Designing a minibinder for a J domain-containing protein

A helix-borne phenylalanine lies at the heart of this site on the target, a J domain-containing protein from the PVC group. Every structure and binding verdict here comes from computation rather than experiment.

Target sequence: MSEITIDEYCFKVTVHPWIDGRCVLWFRNQCQHKQFEALGRFTHFDKRAVLFFIARYATSPELRHEIELRRFERQLDRLNDKFFDDIERHSRADKTAAFRSLFNLDTEIDPQALARRRRILARKFHPDAGGDHRAMSLINEAYEHLSQTLTPV

Starting binder, 65 residues: SEKWTARSIIQYFYEELKKAGYKGEALKLLEEARRARTSEAVLSVLRKAWQAMAKELGLNASPEQ

Backbone model:
Amino acid sequence: MSEITIDEYCFKVTVHPWIDGRCVLWFRNQCQHKQFEALGRFTHFDKRAVLFFIARYATSPELRHEIELRRFERQLDRLNDKFFDDIERHSRADKTAAFRSLFNLDTEIDPQALARRRRILARKFHPDAGGDHRAMSLINEAYEHLSQTLTPV
Amino acid sequence: SEKWTARSIIQYFYEELKKAGYKGEALKLLEEARRARTSEAVLSVLRKAWQAMAKELGLNASPEQ
């Protein structure tokens, strides 16, 4: 299956050399000058099903936002114990850059998307869920700071 | 690489549904999208078409992360 470009969205599929039917779907937004990133795996390659997903992903902002939010949540499951300390230390040098990295922001994001990411962070790190008060305080400070500096979309 | 547009996607799936003998709502929505005058209107109708196709034809596969 060749590369497919729909507007600024580029897709490619790589097939596993030894596991029949398994493939990885790759995505890149040309306007953001990013490298191809894995969107995920299909355990059984079906060209029509893959093309249907590509078409939906390229034409549905809601689907793209949903998938991006799920990826963000999974990345949070892998954070090490020093993550919030590192963010706090970096914020003393460059507050906006440090807080953007807390929310894993690569590009401009609208206030609603920022609020969704804050809710996920709060759910995982709120003191009621066994989180650290310092982590939650930093999340709230970062959210307030970024909300004042982000341009509405 | 192949260059696809919203209209070429519409045409592709329209032809696939016709080839399969399908006569349901997704086909009607793809026909409506062909007549839409703006890119925003095309995308709005197309999203409804995707929902109908997913529901009626079982096309719901998504990549696992």

The binder surrounds that phenylalanine, target F52, with F13 from helix 1, W50 and M53 from helix 3, and L59 from its C-terminal loop, or tail. Each mutant carries binder substitutions made on the baseline, the best design so far.

Does S1Q+F13Q+S62W increase predicted binding, decrease it or leave it unchanged? It decreases it sharply. In the baseline, binder F13 rests on target L51 and F52, tail residue S62 meets target F53, and binder S1 grazes target E3. The mutant cannot be placed reliably, but polar glutamine plausibly suits that hydrophobic patch poorly.

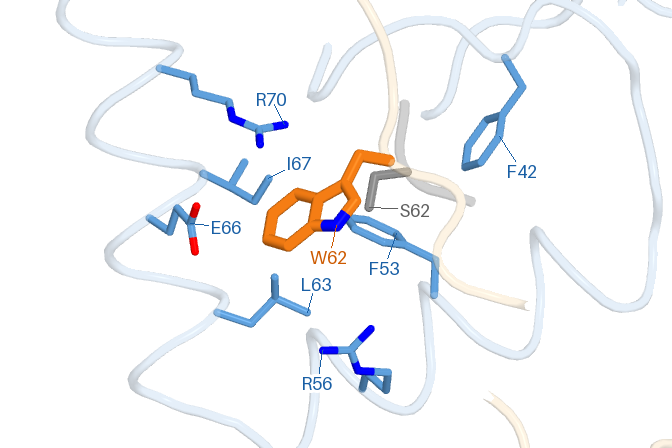
Binder S62W, old side chain gray and new orange, with target F53, R56, L63 and neighbors in blue. These views use one predicted model apiece and draw its polar contacts as dashes; the text goes by what most predictions agree on, which may be fewer bonds.

Is F13M+Q65E expected to bind better than the baseline? No, worse. Binder F13 gives up the ring that lay on target L51 and F52, while tail residue Q65, beside target R71 and R74, turns acidic. That charge looks complementary, but without a trustworthy pose the two effects remain unresolved.

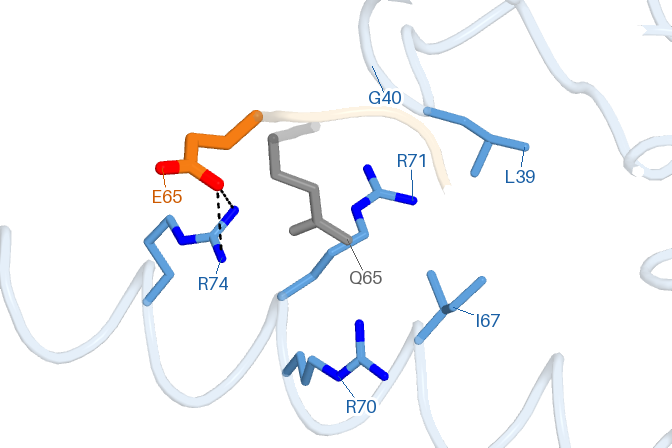
Binder Q65E with target I67, R70, R71 and R74.

Is Y12Q+L46I likely to gain or lose affinity? It is predicted to lose a great deal. Binder Y12, in helix 1, originally covers target L51, and binder L46, in helix 3, brushes target T59. No dependable pose emerges; lost aromatic packing or a β-branched residue in the helix could be responsible.

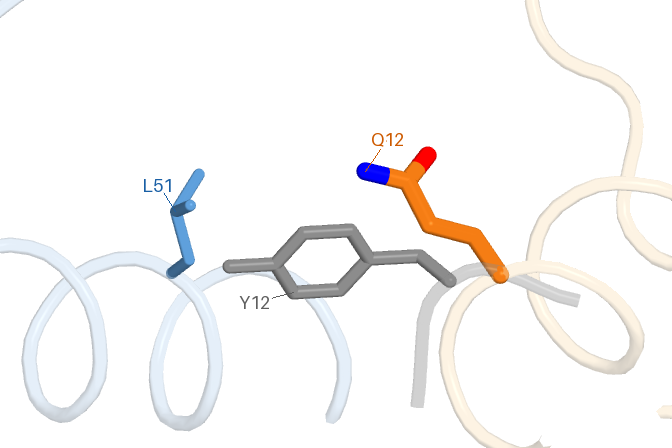
Binder Y12Q, overlaid on the baseline pose, with target L51.

Is S1G+F13A+P63N beneficial, detrimental or neutral? Strongly detrimental, by prediction. Alanine removes the ring of binder F13, and asparagine replaces a rigid tail proline nestled against target G40, R41, F42 and F53. The new placement is uncertain, but two separate patches may suffer at once.

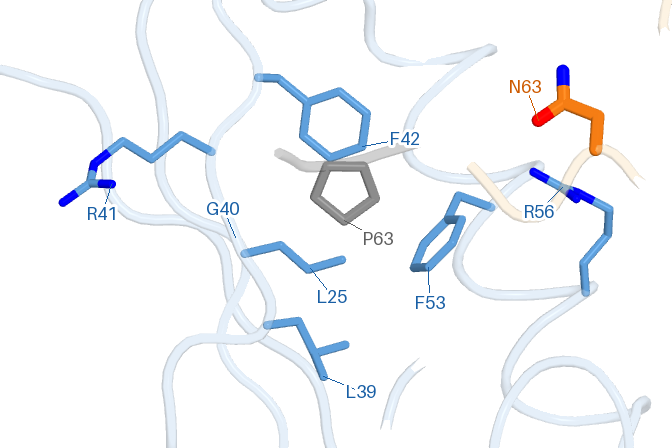
Binder P63N, overlaid on the baseline pose, with target G40, R41, F42 and F53.

Does S62M+Q65I compromise recognition of the target? No, predicted recognition improves, and this becomes the baseline. Binder M62 keeps serine's contact with target F53 and reaches L63 and I67. Binder I65 adds target I67 and R70 to the existing R71 and R74. Although binder P63 leaves target R41, the tail probably gains by covering more nonpolar surface, including the arginine stems.

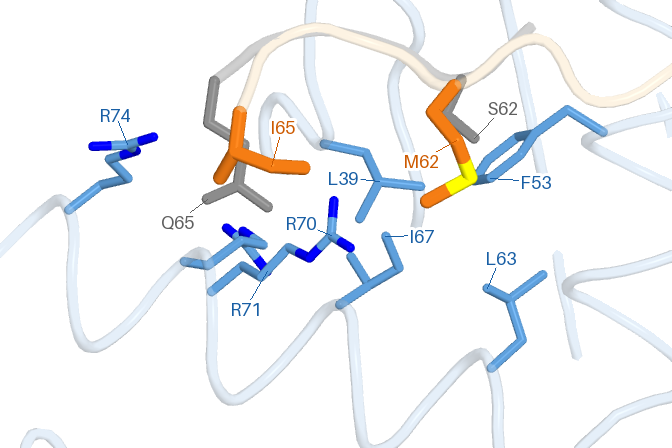
Binder S62M+Q65I with target F53, L63, I67, R70, R71 and R74.

How does I9V+A52L alter the interaction? The modelled interaction is enhanced, and both substitutions are kept. In helix 1, binder V9 touches target I6 and A55, where isoleucine touched only I6. Binder L52, in helix 3, makes no lasting contact. Binder W4 gains a backbone hydrogen bond to target D7, and binder F13 reaches target A55, while binder E16 loses its salt bridge to target R48. This suggests a general reseating.

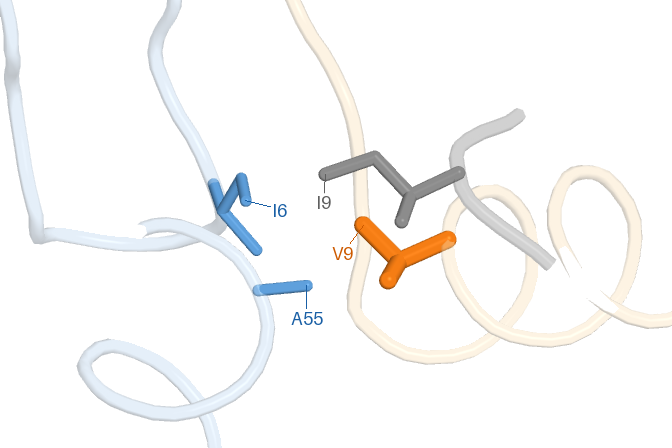
Binder I9V with target I6 and A55.

Is predicted binding increased, decreased or unchanged by S8T+G24D+N60S? Increased, so all three carry forward. Binder positions 8 and 24, in helices 1 and 2, have no steady target contact before or after, and tail residue S60 merely skims target F52. These contacts do not explain the gain, though elsewhere binder W4 settles against target K47 and L51.

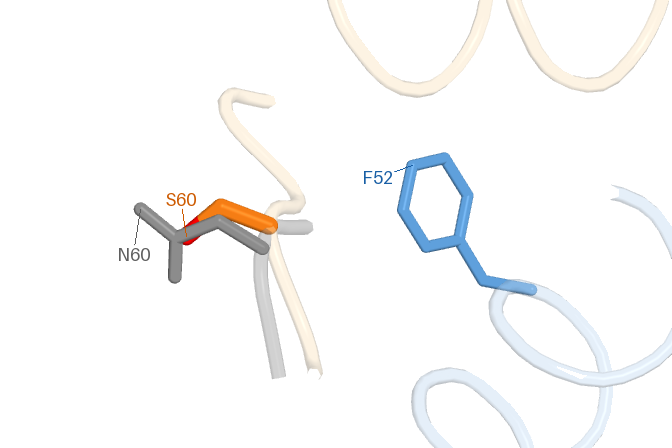
Binder N60S with target F52.

Is E31Q+M62S a better binder than the baseline? No, they are predicted to be on par, and the baseline stays. Binder S62 trades methionine's packing against target F53 and L63 for a hydrogen bond to target R56, which may compensate. Binder position 31, in helix 2, stays off the interface.

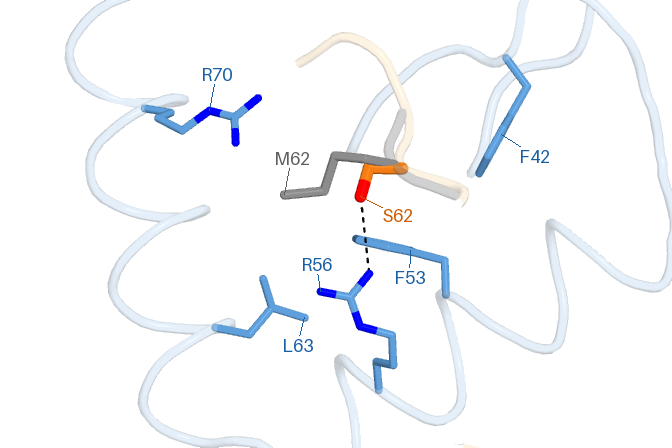
Binder M62S with target F53, R56 and L63.

Should R47K+L59V+I65V gain or lose affinity? Neither: computed affinity holds, and the mutant is set aside. In helix 3, binder K47 still leans on target T59 but lacks arginine's hydrogen bond to its backbone. Both tail valines keep their predecessors' partners, and binder V65 adds a backbone hydrogen bond to target R74. Smaller hydrophobic residues appear sufficient there.

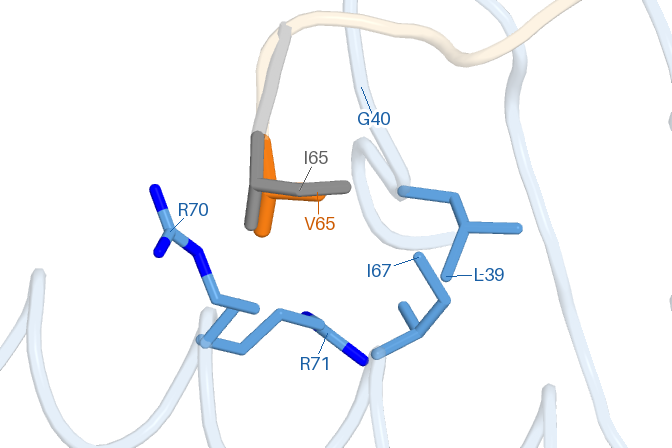
Binder I65V with target I67, R70 and R71.

Which label fits E2K+R47Y: beneficial, detrimental or neutral? Neutral in the predictions, so neither is kept. In the N-terminal loop, binder K2 only brushes target S2 and E3, where glutamate made backbone hydrogen bonds. Binder Y47 lies against target T59 without bonding to it, again suggesting that arginine's bond is dispensable.

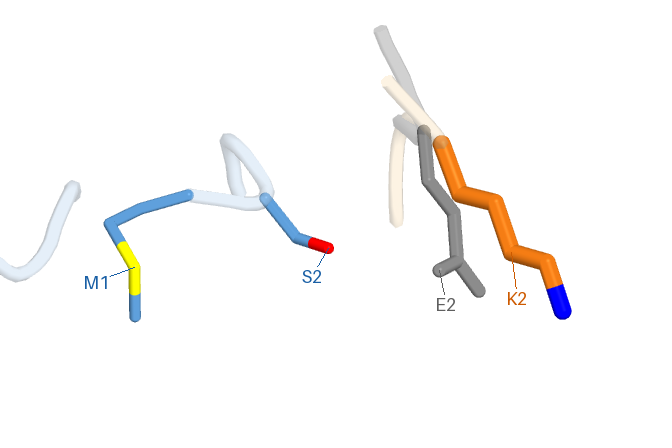
Binder E2K with target M1 and S2.

Does S1Q+A54I+E64S compromise recognition? No, predicted recognition is unaffected, and the baseline stands. Binder Q1 now grazes target M1, and binder I54, in helix 3, meets target F52 as alanine did. Tail residue S64 preserves the hydrogen bond with target R41, presumably because it joins two backbones and needs no glutamate side chain.

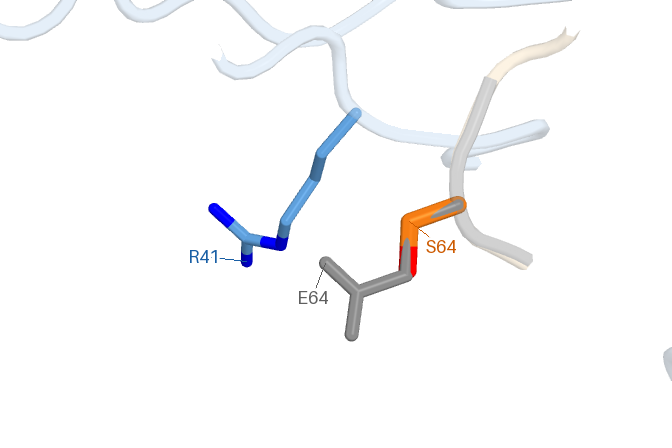
Binder E64S with target R41.

What does E2Y+A54M do to the interaction? It leaves the computed interaction about the same, and is not adopted. Binder Y2 retains the backbone hydrogen bond to target S2 but drops the one with E3. Binder M54 still contacts target F52, so this position seems to have room for larger hydrophobic side chains.

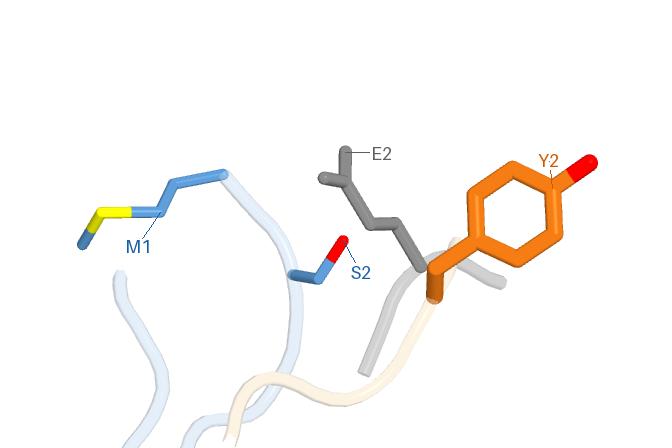
Binder E2Y with target M1 and S2.

Does S1V+F13L+A54P raise, lower or preserve predicted binding? It lowers it greatly. Binder V1 picks up target E3, but binder L13 holds only target F52, where phenylalanine also spanned L51 and A55. Binder P54 loses target F52, and binder W50 loses its hydrogen bond to target T59. Leucine may cover too little, and proline, lacking an amide hydrogen, may distort helix 3.

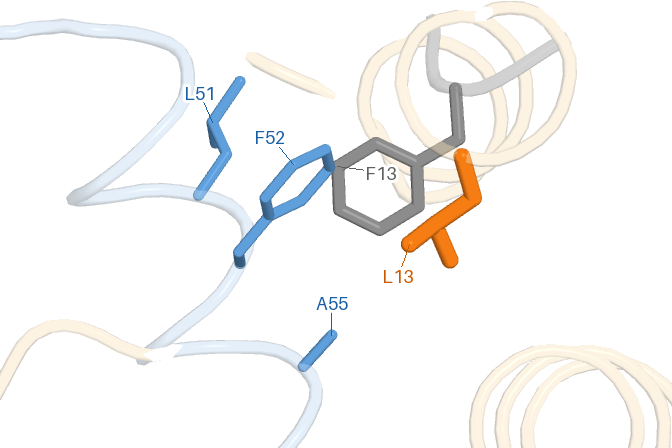
Binder F13L with target L51, F52 and A55.

Would V9I+L59P bind better than the baseline? No, the two are modelled as comparable, and the baseline remains. Binder I9 rests on target L51, whereas valine now only skims target I4, L51 and A55. Binder P59 gives up target R48 and most of its hold on F52. Neighboring binder S60 settles onto target A49 and F52, perhaps making up the difference.

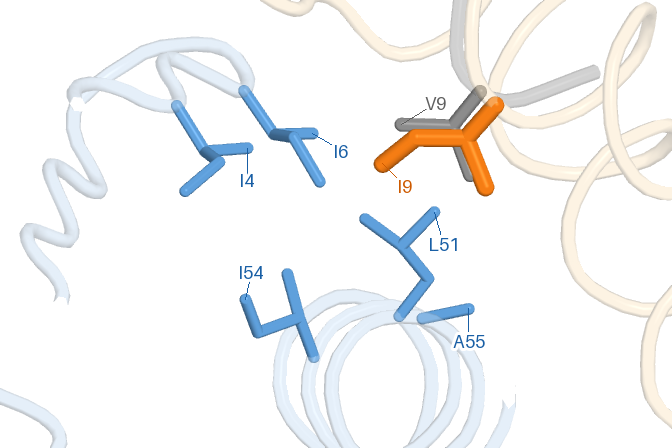
Binder V9I with target I4, I6, L51, I54 and A55.

Is V9I+L59V likely to gain or lose affinity? Predicted affinity holds, so neither substitution is retained. Binder I9 again meets target L51, and binder V59 keeps leucine's contacts with target R48 and F52. Both positions seem to accept modest changes in aliphatic size.

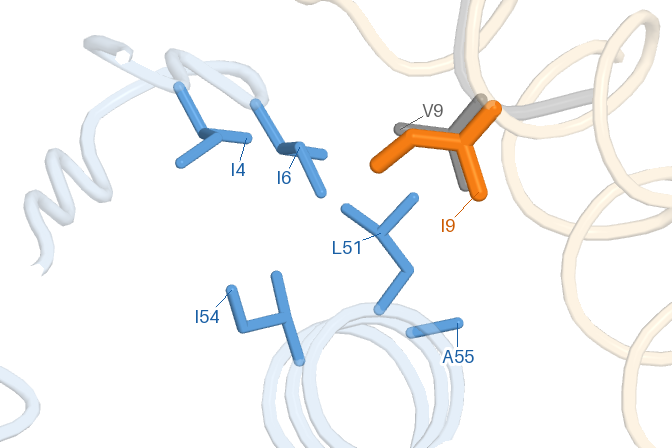
Binder V9I with target L51, A55 and nearby residues.

Would you call W4F+E64P beneficial, detrimental or neutral? The prediction is detrimental. Binder F4 keeps the backbone hydrogen bonds with target E3 and T5, but its smaller ring loses target K47 and L51. Binder P64 lies against target G40 and F53 and forfeits the backbone bond with R41, consistent with proline being unable to donate one. Either loss could account for the decline.

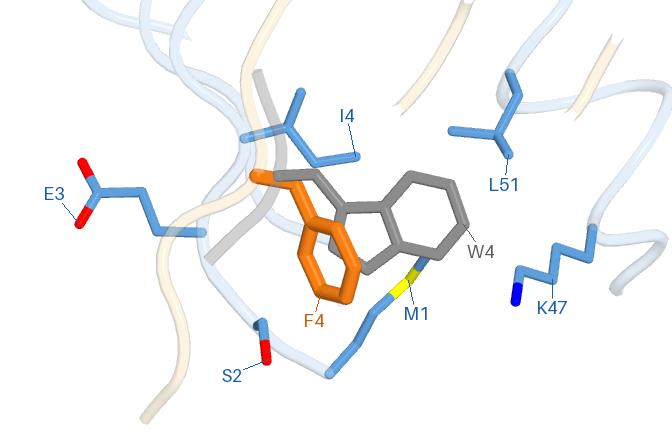
Binder W4F with target S2, E3, I4, K47 and L51.

Does S39D+L43I compromise recognition? No, modelled recognition is unaffected, and the baseline is kept. In helix 3, binder D39 replaces serine's hydrogen bond to target D7 with a nearby like charge. Binder I43 keeps target T59 but loses D7. These contacts look unfavorable and do not explain the tie.

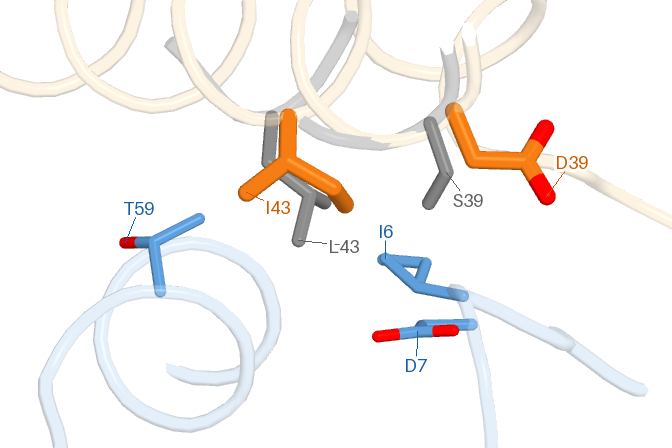
Binder S39D+L43I with target I6, D7 and T59.

The best design overall carries S8T+I9V+G24D+A52L+N60S+S62M+Q65I. It is predicted to bind far better than the start, with a confidently modelled interface.

Final sequence: SEKWTARTVIQYFYEELKKAGYKDEALKLLEEARRARTSEAVLSVLRKAWQLMAKELGLSAMPEI

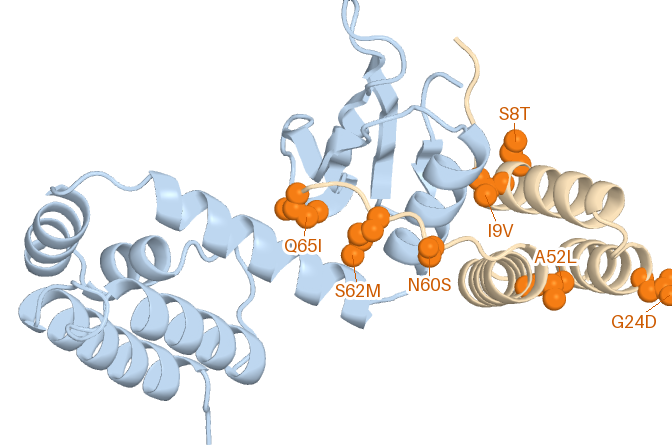
The final complex, target pale blue and binder pale orange, with side chains that differ from the start as orange spheres.

The predictions favor aromatic cover for target L51, F52 and A55, supplied by binder W4, Y12, F13 and W50. Every mutant replacing one of the first three fares worse, though always alongside other substitutions; the case for W50 rests on contacts alone. They also favor a tail with binder P63 against target F42 and F53, and isoleucine or valine at binder position 65 against target I67, R70 and R71. Binder position 62 can either pack as methionine or hydrogen-bond as serine.

Backbone hydrogen bonds tie the binder's ends to target E3, T5 and R41. Binder positions 2, 47 and 59 tolerate varied side chains, while 9 and 54 accept nonpolar ones of different sizes. The predictions argue against shrinking the central aromatics or making them polar, and for caution with proline at binder position 54, within a helix, or 64, where the backbone bonds to the target.